The target was an HNH nuclease domain-containing protein from Prosthecobacter: MSSLPSSLSLRVKMRAGDRCEYCRLPAHGTQAPFEVEHIIPRKHQGNSSFENLAWSCAFCNRHKGVNISGLHPITKALVALYHPRRDSWDQHFKYEKAYIRGRTPEGLVTVQVLNMNQNTMVLLRLQLMAEGLW

The starting binder was an antibody Fv, numbered sequentially along each chain: VH: EVQLVESGGGLVQPGGSLRLSCAASGFTLNYPFLSWVRQAPGKGLEWVATIRTDRGSTYYLDSVKGRFTISRDSSKNTLYLQMNSLRAEDTAVYYCAPRAVGYFEYWGQGTLVTVSS VL: DIQMTQSPSSLSASVGDRVTITCKASQNVIAGLAWYQQKPGKAPKTLIYLIEALYTGVPSRFSGSGSGTDFTLTISSLQPEDFATYFCLQTNKTPYTFGQGTKVEIK

The site centered on a helical stretch of the target bearing Asn119, Leu123, Leu124, Leu126, Gln127 and Glu131. It extended to the following loop residues, Gly132 and Leu133, and to a second target segment, His28 to Ala32. The light chain lay against the helix, while the heavy chain reached both segments. All structures and binding effects described here were predicted from computer models, and none was measured.

## Mutant 1

Light-chain L50N replaced a CDR-L2 leucine that rested against target Leu123 and Leu124. The predicted interaction lost much of its strength relative to the starting design. Asparagine only grazed the two leucines, suggesting that a polar amide was a poor substitute on this hydrophobic patch.

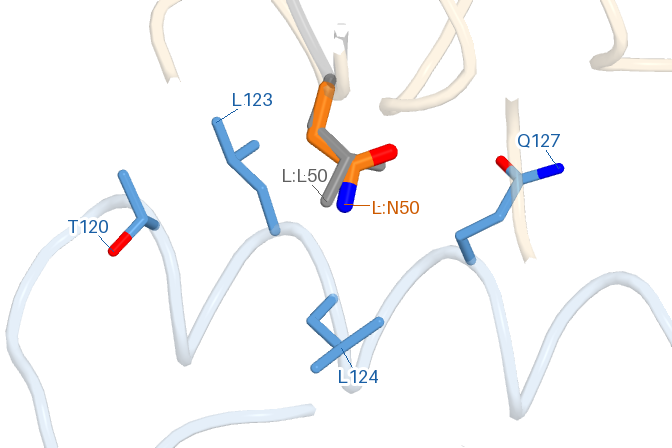
Light-chain L50N, with the old side chain in gray, the new in orange, and target Thr120, Leu123, Leu124 and Gln127 in blue. Here and below, any dashes link polar atoms that lie close in one sampled model; a bond that most other predictions lack is treated as absent in the text.

## Mutant 2

Heavy-chain Y31R+R99E was combined with light-chain I51T. The original residues had, respectively, touched target Gln31, formed a salt bridge with Glu131 and contacted Leu123. The modelled complex seemed far more loosely bound than the start, and no reliable pose emerged. Repulsion between the new glutamate and target Glu131 was a plausible cause, although the three mutations were not separated.

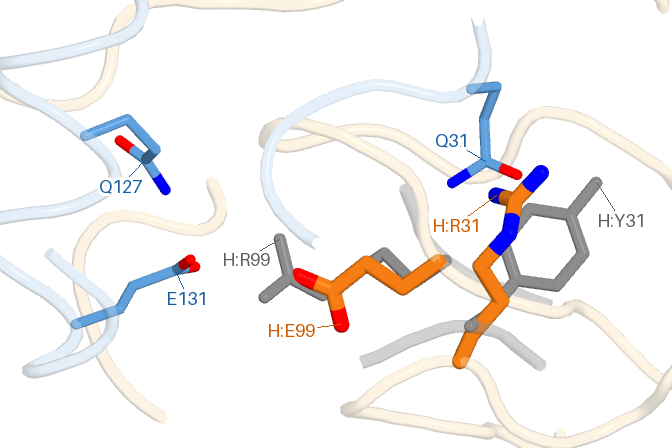
Heavy-chain Y31R+R99E, overlaid on the earlier pose, with target Gln31, Gln127 and Glu131.

## Mutant 3

Heavy-chain R99Y changed only the CDR-H3 arginine that paired with target Glu131. With tyrosine in place, the binder roughly matched the start in predicted binding, and the mutation was not kept. Tyrosine lay against target Glu131 and hydrogen-bonded to both it and Gln127, which probably compensated for the lost salt bridge.

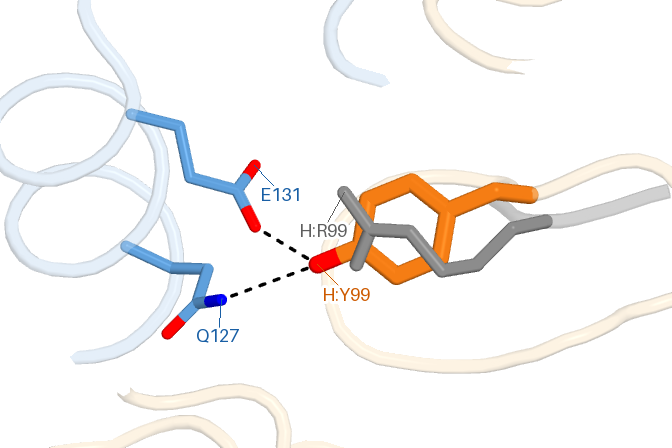
Heavy-chain R99Y with target Gln127 and Glu131.

## Mutant 4

Heavy-chain Y31H+D54M altered residues that contacted target Gln31 and brushed Leu133, respectively. Alongside them, light-chain E52S replaced a glutamate that hydrogen-bonded to target Asn119 and touched Leu123. Following these mutations, predicted binding was essentially unaltered, and the starting design was retained.

Histidine and serine only skimmed target Gln31 and Asn119, methionine found no steady partner, and heavy-chain Arg52 lost its hydrogen bond to the target Gly132 backbone. These losses did not explain the even result, unless the contacts had contributed little.

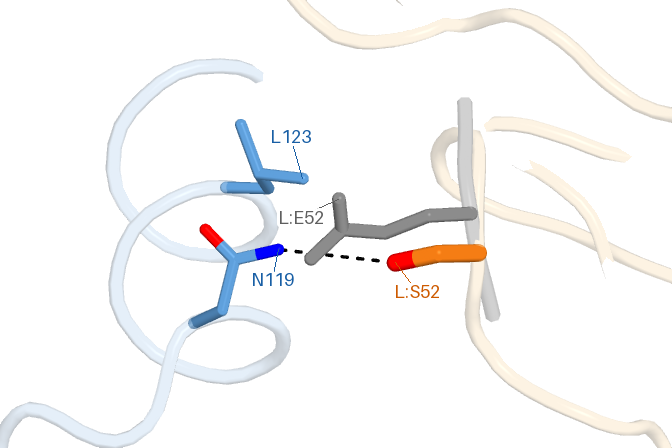
Light-chain E52S with target Asn119 and Leu123.

## Mutant 5

Heavy-chain D54W was joined by light-chain A53Y+T91R. The aspartate and alanine had only grazed target Leu133 and Thr120, whereas the CDR-L3 threonine hydrogen-bonded to target Gln127 through both backbone and side chain. The combination was predicted to be strongly destabilizing for binding, and the antibody could not be placed with confidence. Losing the threonine hydroxyl may have mattered, as may crowding by three larger side chains.

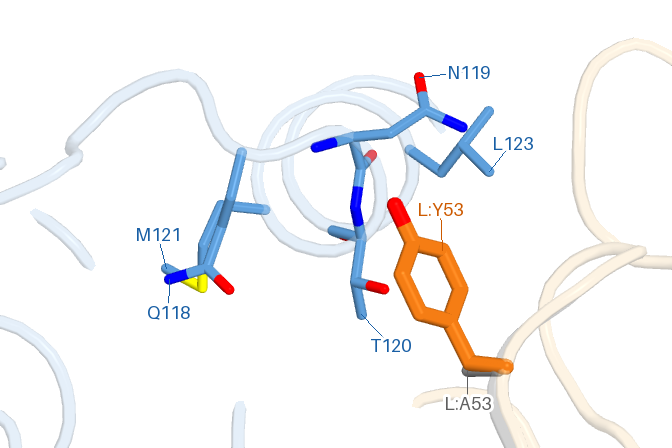
Light-chain A53Y, overlaid on the earlier pose, with target residues including Asn119, Thr120 and Leu123.

## Mutant 6

Heavy-chain Y31F+P32A changed the CDR-H1 tyrosine against target Gln31 and a proline that lightly touched target His28, Gln31 and Leu133. Light-chain I30V shortened a side chain resting on target Leu126. The computed interaction lost strength against the start.

Phenylalanine and valine preserved their predecessors' contacts, but alanine brushed only target His28, and heavy-chain Phe33 lost contact with target Glu131. The rigid proline may have helped shape its loop, although its effect was not isolated.

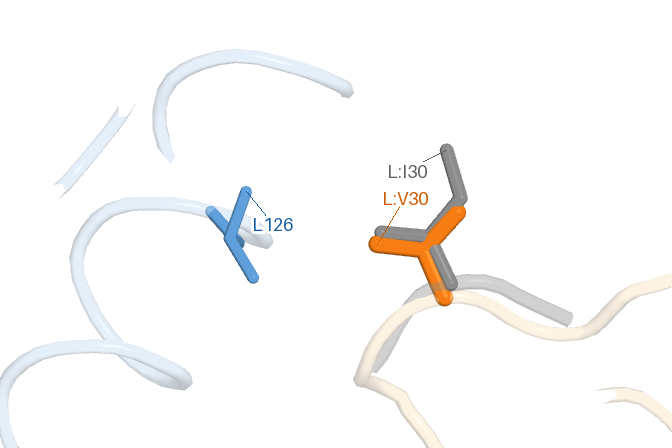
Light-chain I30V with target Leu126.

## Mutant 7

Heavy-chain D54T altered the marginal contact with target Leu133, and light-chain L50W replaced the leucine against target Leu123 and Leu124. The modelled complex seemed much more loosely bound than the start and had no dependable pose. Together with mutant 1, this suggested that light-chain position 50 needed a suitable size as well as hydrophobicity, though the heavy-chain mutation could also have contributed.

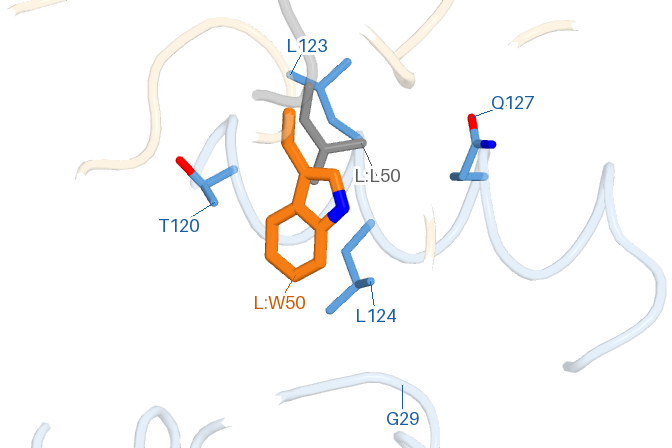
Light-chain L50W with target residues including Leu123, Leu124 and Gln127.

## Mutant 8

Light-chain G32Y replaced a CDR-L1 glycine whose backbone hydrogen-bonded to target Gln127. With tyrosine in place, the binder was predicted to underperform the start by a wide margin. Its contacts could not be assigned reliably. A backbone so close to the helix probably left no room for an aromatic ring.

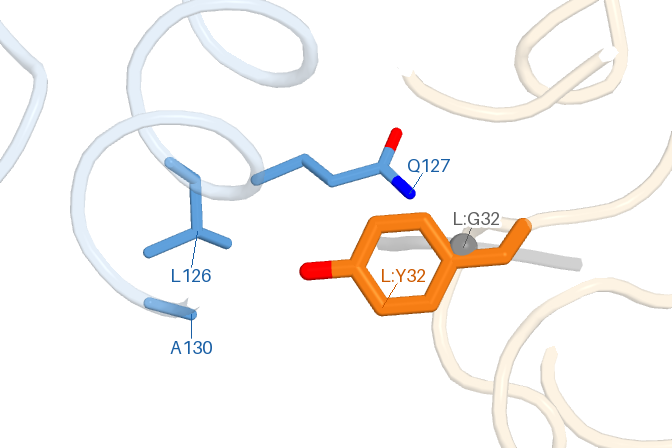
Light-chain G32Y with target Leu126, Gln127 and Ala130.

## Mutant 9

Heavy-chain Y31F+F33W+G102K changed the tyrosine against target Gln31, the phenylalanine against Glu131 and Leu133, and a glycine that skimmed Gln127. Following these mutations, predicted binding was greatly reduced, so the start remained the best design so far. No trustworthy pose was found. Added bulk at heavy-chain position 33 or 102 was a possible cause.

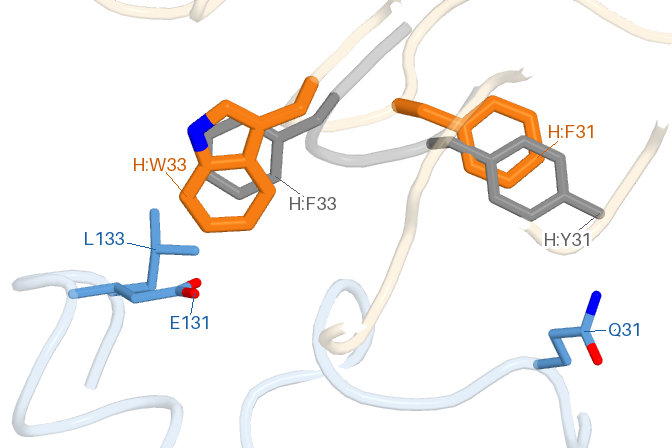
Heavy-chain Y31F+F33W with target Gln31, Glu131 and Leu133.

## Mutant 10

Heavy-chain V101D replaced a CDR-H3 valine nestled among target Gly29, Leu124, Gln127 and Leu128. The mutation was predicted to stabilize binding and was carried forward.

Aspartate kept contact with target Leu124, lay against Thr30, and hydrogen-bonded to Thr30 and the Gln31 backbone. Heavy-chain Pro32 also gained contact with target Gly29. The carboxylate probably helped by accepting hydrogen bonds from the target loop, which valine's side chain could not do.

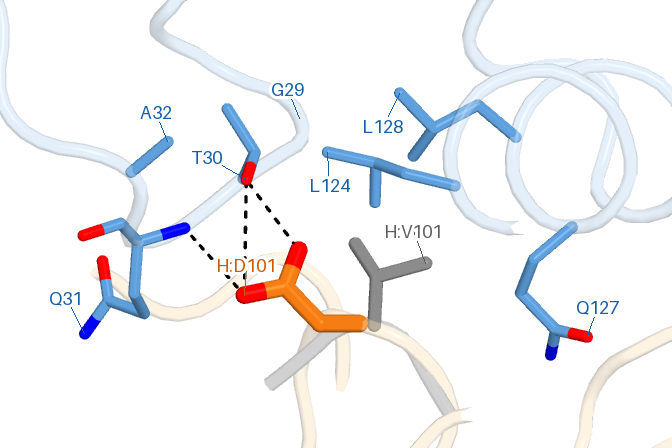
Heavy-chain V101D with target residues including Thr30, Gln31 and Leu124.

## Mutant 11

Heavy-chain P32Y was combined with light-chain A31H+L50E. In the best design so far, the proline touched target Gly29 and Leu133, the alanine touched Leu123 and Gln127, and the leucine touched Leu123, Leu124 and Gln127. The predicted interaction was far weaker than in that design, and the pose was uncertain. Likely liabilities included a charge on the leucine patch and two rings in tight spaces.

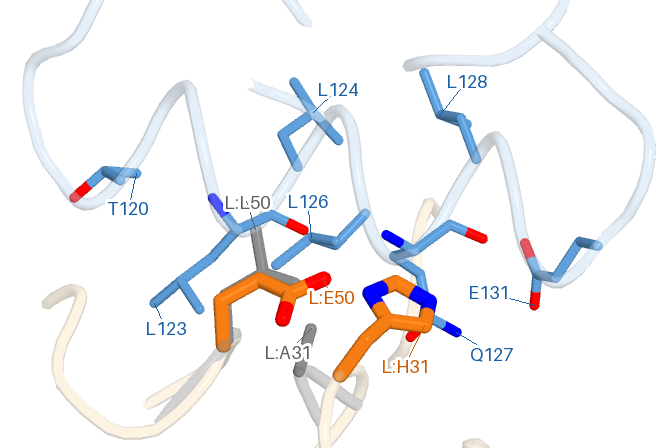
Light-chain A31H+L50E, overlaid on the earlier pose, with target residues including Leu123, Leu124 and Gln127.

## Mutant 12

Heavy-chain R99K+F104Y changed the arginine paired with target Glu131 and a phenylalanine with no steady target contact. The modelled complex seemed more tightly bound than the best design so far, and both mutations were kept. Lysine preserved the salt bridge, while tyrosine likewise lacked a steady partner on the target. The contacts therefore revealed neither the reason for the gain nor which mutation supplied it.

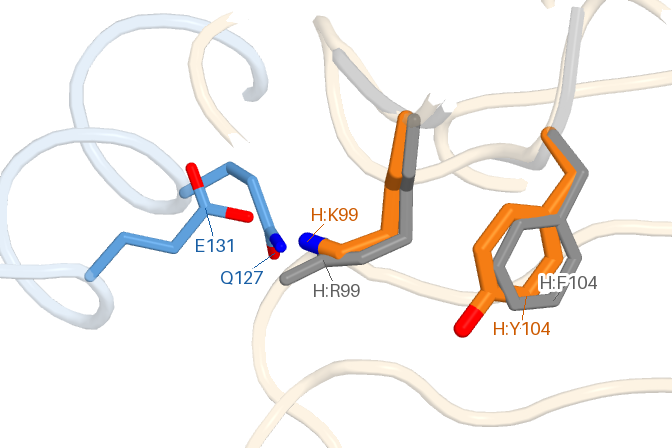
Heavy-chain R99K+F104Y with target Gln127 and Glu131.

## Mutant 13

Heavy-chain Y103R, at a position without lasting target contact, was combined with light-chain I30Q+E52M. The isoleucine had touched target Leu126, and the glutamate had hydrogen-bonded to Asn119 and touched Leu123. With these in place, the binder was predicted to outperform the best design so far, and all three were carried forward.

Glutamine and methionine maintained the leucine contacts, the bond to target Asn119 disappeared, and arginine made no lasting target contact. Light-chain Ala31 gained contact with target Leu126. A better fit along the hydrophobic helix face may have helped, but no single mutation could be credited.

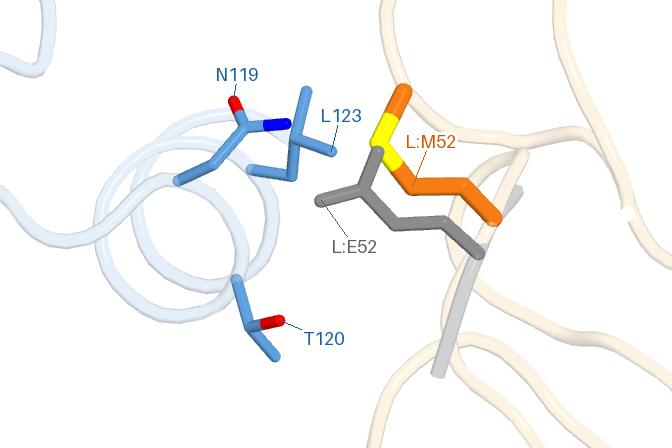
Light-chain E52M with target Asn119, Thr120 and Leu123.

## Mutant 14

Light-chain A31L enlarged the alanine lying against target Leu123 and Leu126. Following this mutation, predicted binding fell far below that of the best design so far, and alanine was retained. No reliable pose emerged. Although leucine suited the hydrophobic surroundings chemically, it was probably too large for the space.

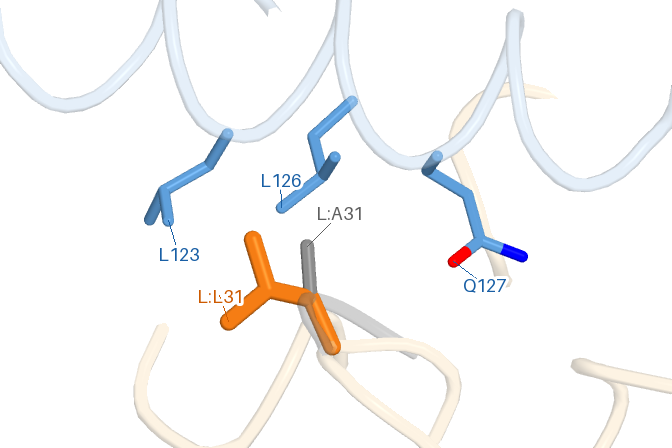
Light-chain A31L with target Leu123, Leu126 and Gln127.

## The resulting design

Mutant 13 was the overall best, with predicted binding far better than the start. It carried heavy-chain R99K+V101D+Y103R+F104Y and light-chain I30Q+E52M.

Its sequence was: VH: EVQLVESGGGLVQPGGSLRLSCAASGFTLNYPFLSWVRQAPGKGLEWVATIRTDRGSTYYLDSVKGRFTISRDSSKNTLYLQMNSLRAEDTAVYYCAPKADGRYEYWGQGTLVTVSS VL: DIQMTQSPSSLSASVGDRVTITCKASQNVQAGLAWYQQKPGKAPKTLIYLIMALYTGVPSRFSGSGSGTDFTLTISSLQPEDFATYFCLQTNKTPYTFGQGTKVEIK

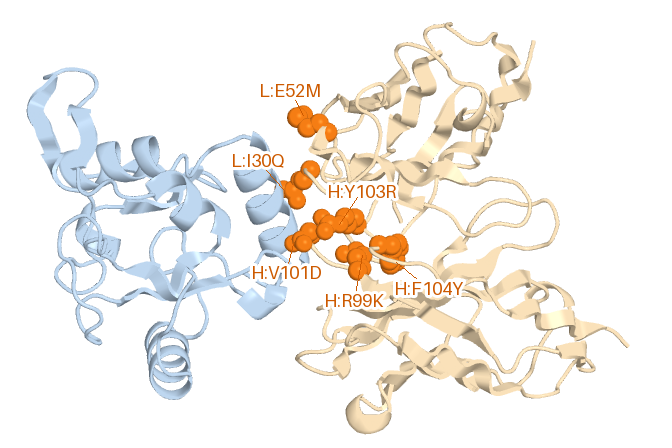
The final complex, with the target in pale blue, the binder in pale orange, and side chains differing from the start as orange spheres.

The predictions favored a close hydrophobic fit against target Leu123, Leu124 and Leu126, with leucine at light-chain position 50 and small residues at 31 and 32. Light-chain Gly32 and Thr91 supplied hydrogen bonds to target Gln127, while light-chain positions 30 and 52 tolerated change, and the bond to target Asn119 appeared dispensable.

On the heavy chain, they favored aspartate at 101 for the target loop at Thr30 and Gln31, and a positive charge or hydrogen-bond donor at 99 for target Glu131. Heavy-chain Pro32, Phe33 and Arg52 were retained around the target's Glu131 to Leu133 stretch. The clearest changes to avoid were added bulk at light-chain positions 31 and 32 and a polar replacement for light-chain Leu50. A negative charge facing target Glu131 and a large ring at light-chain position 50 also appeared unfavorable, although both were tried only alongside other mutations.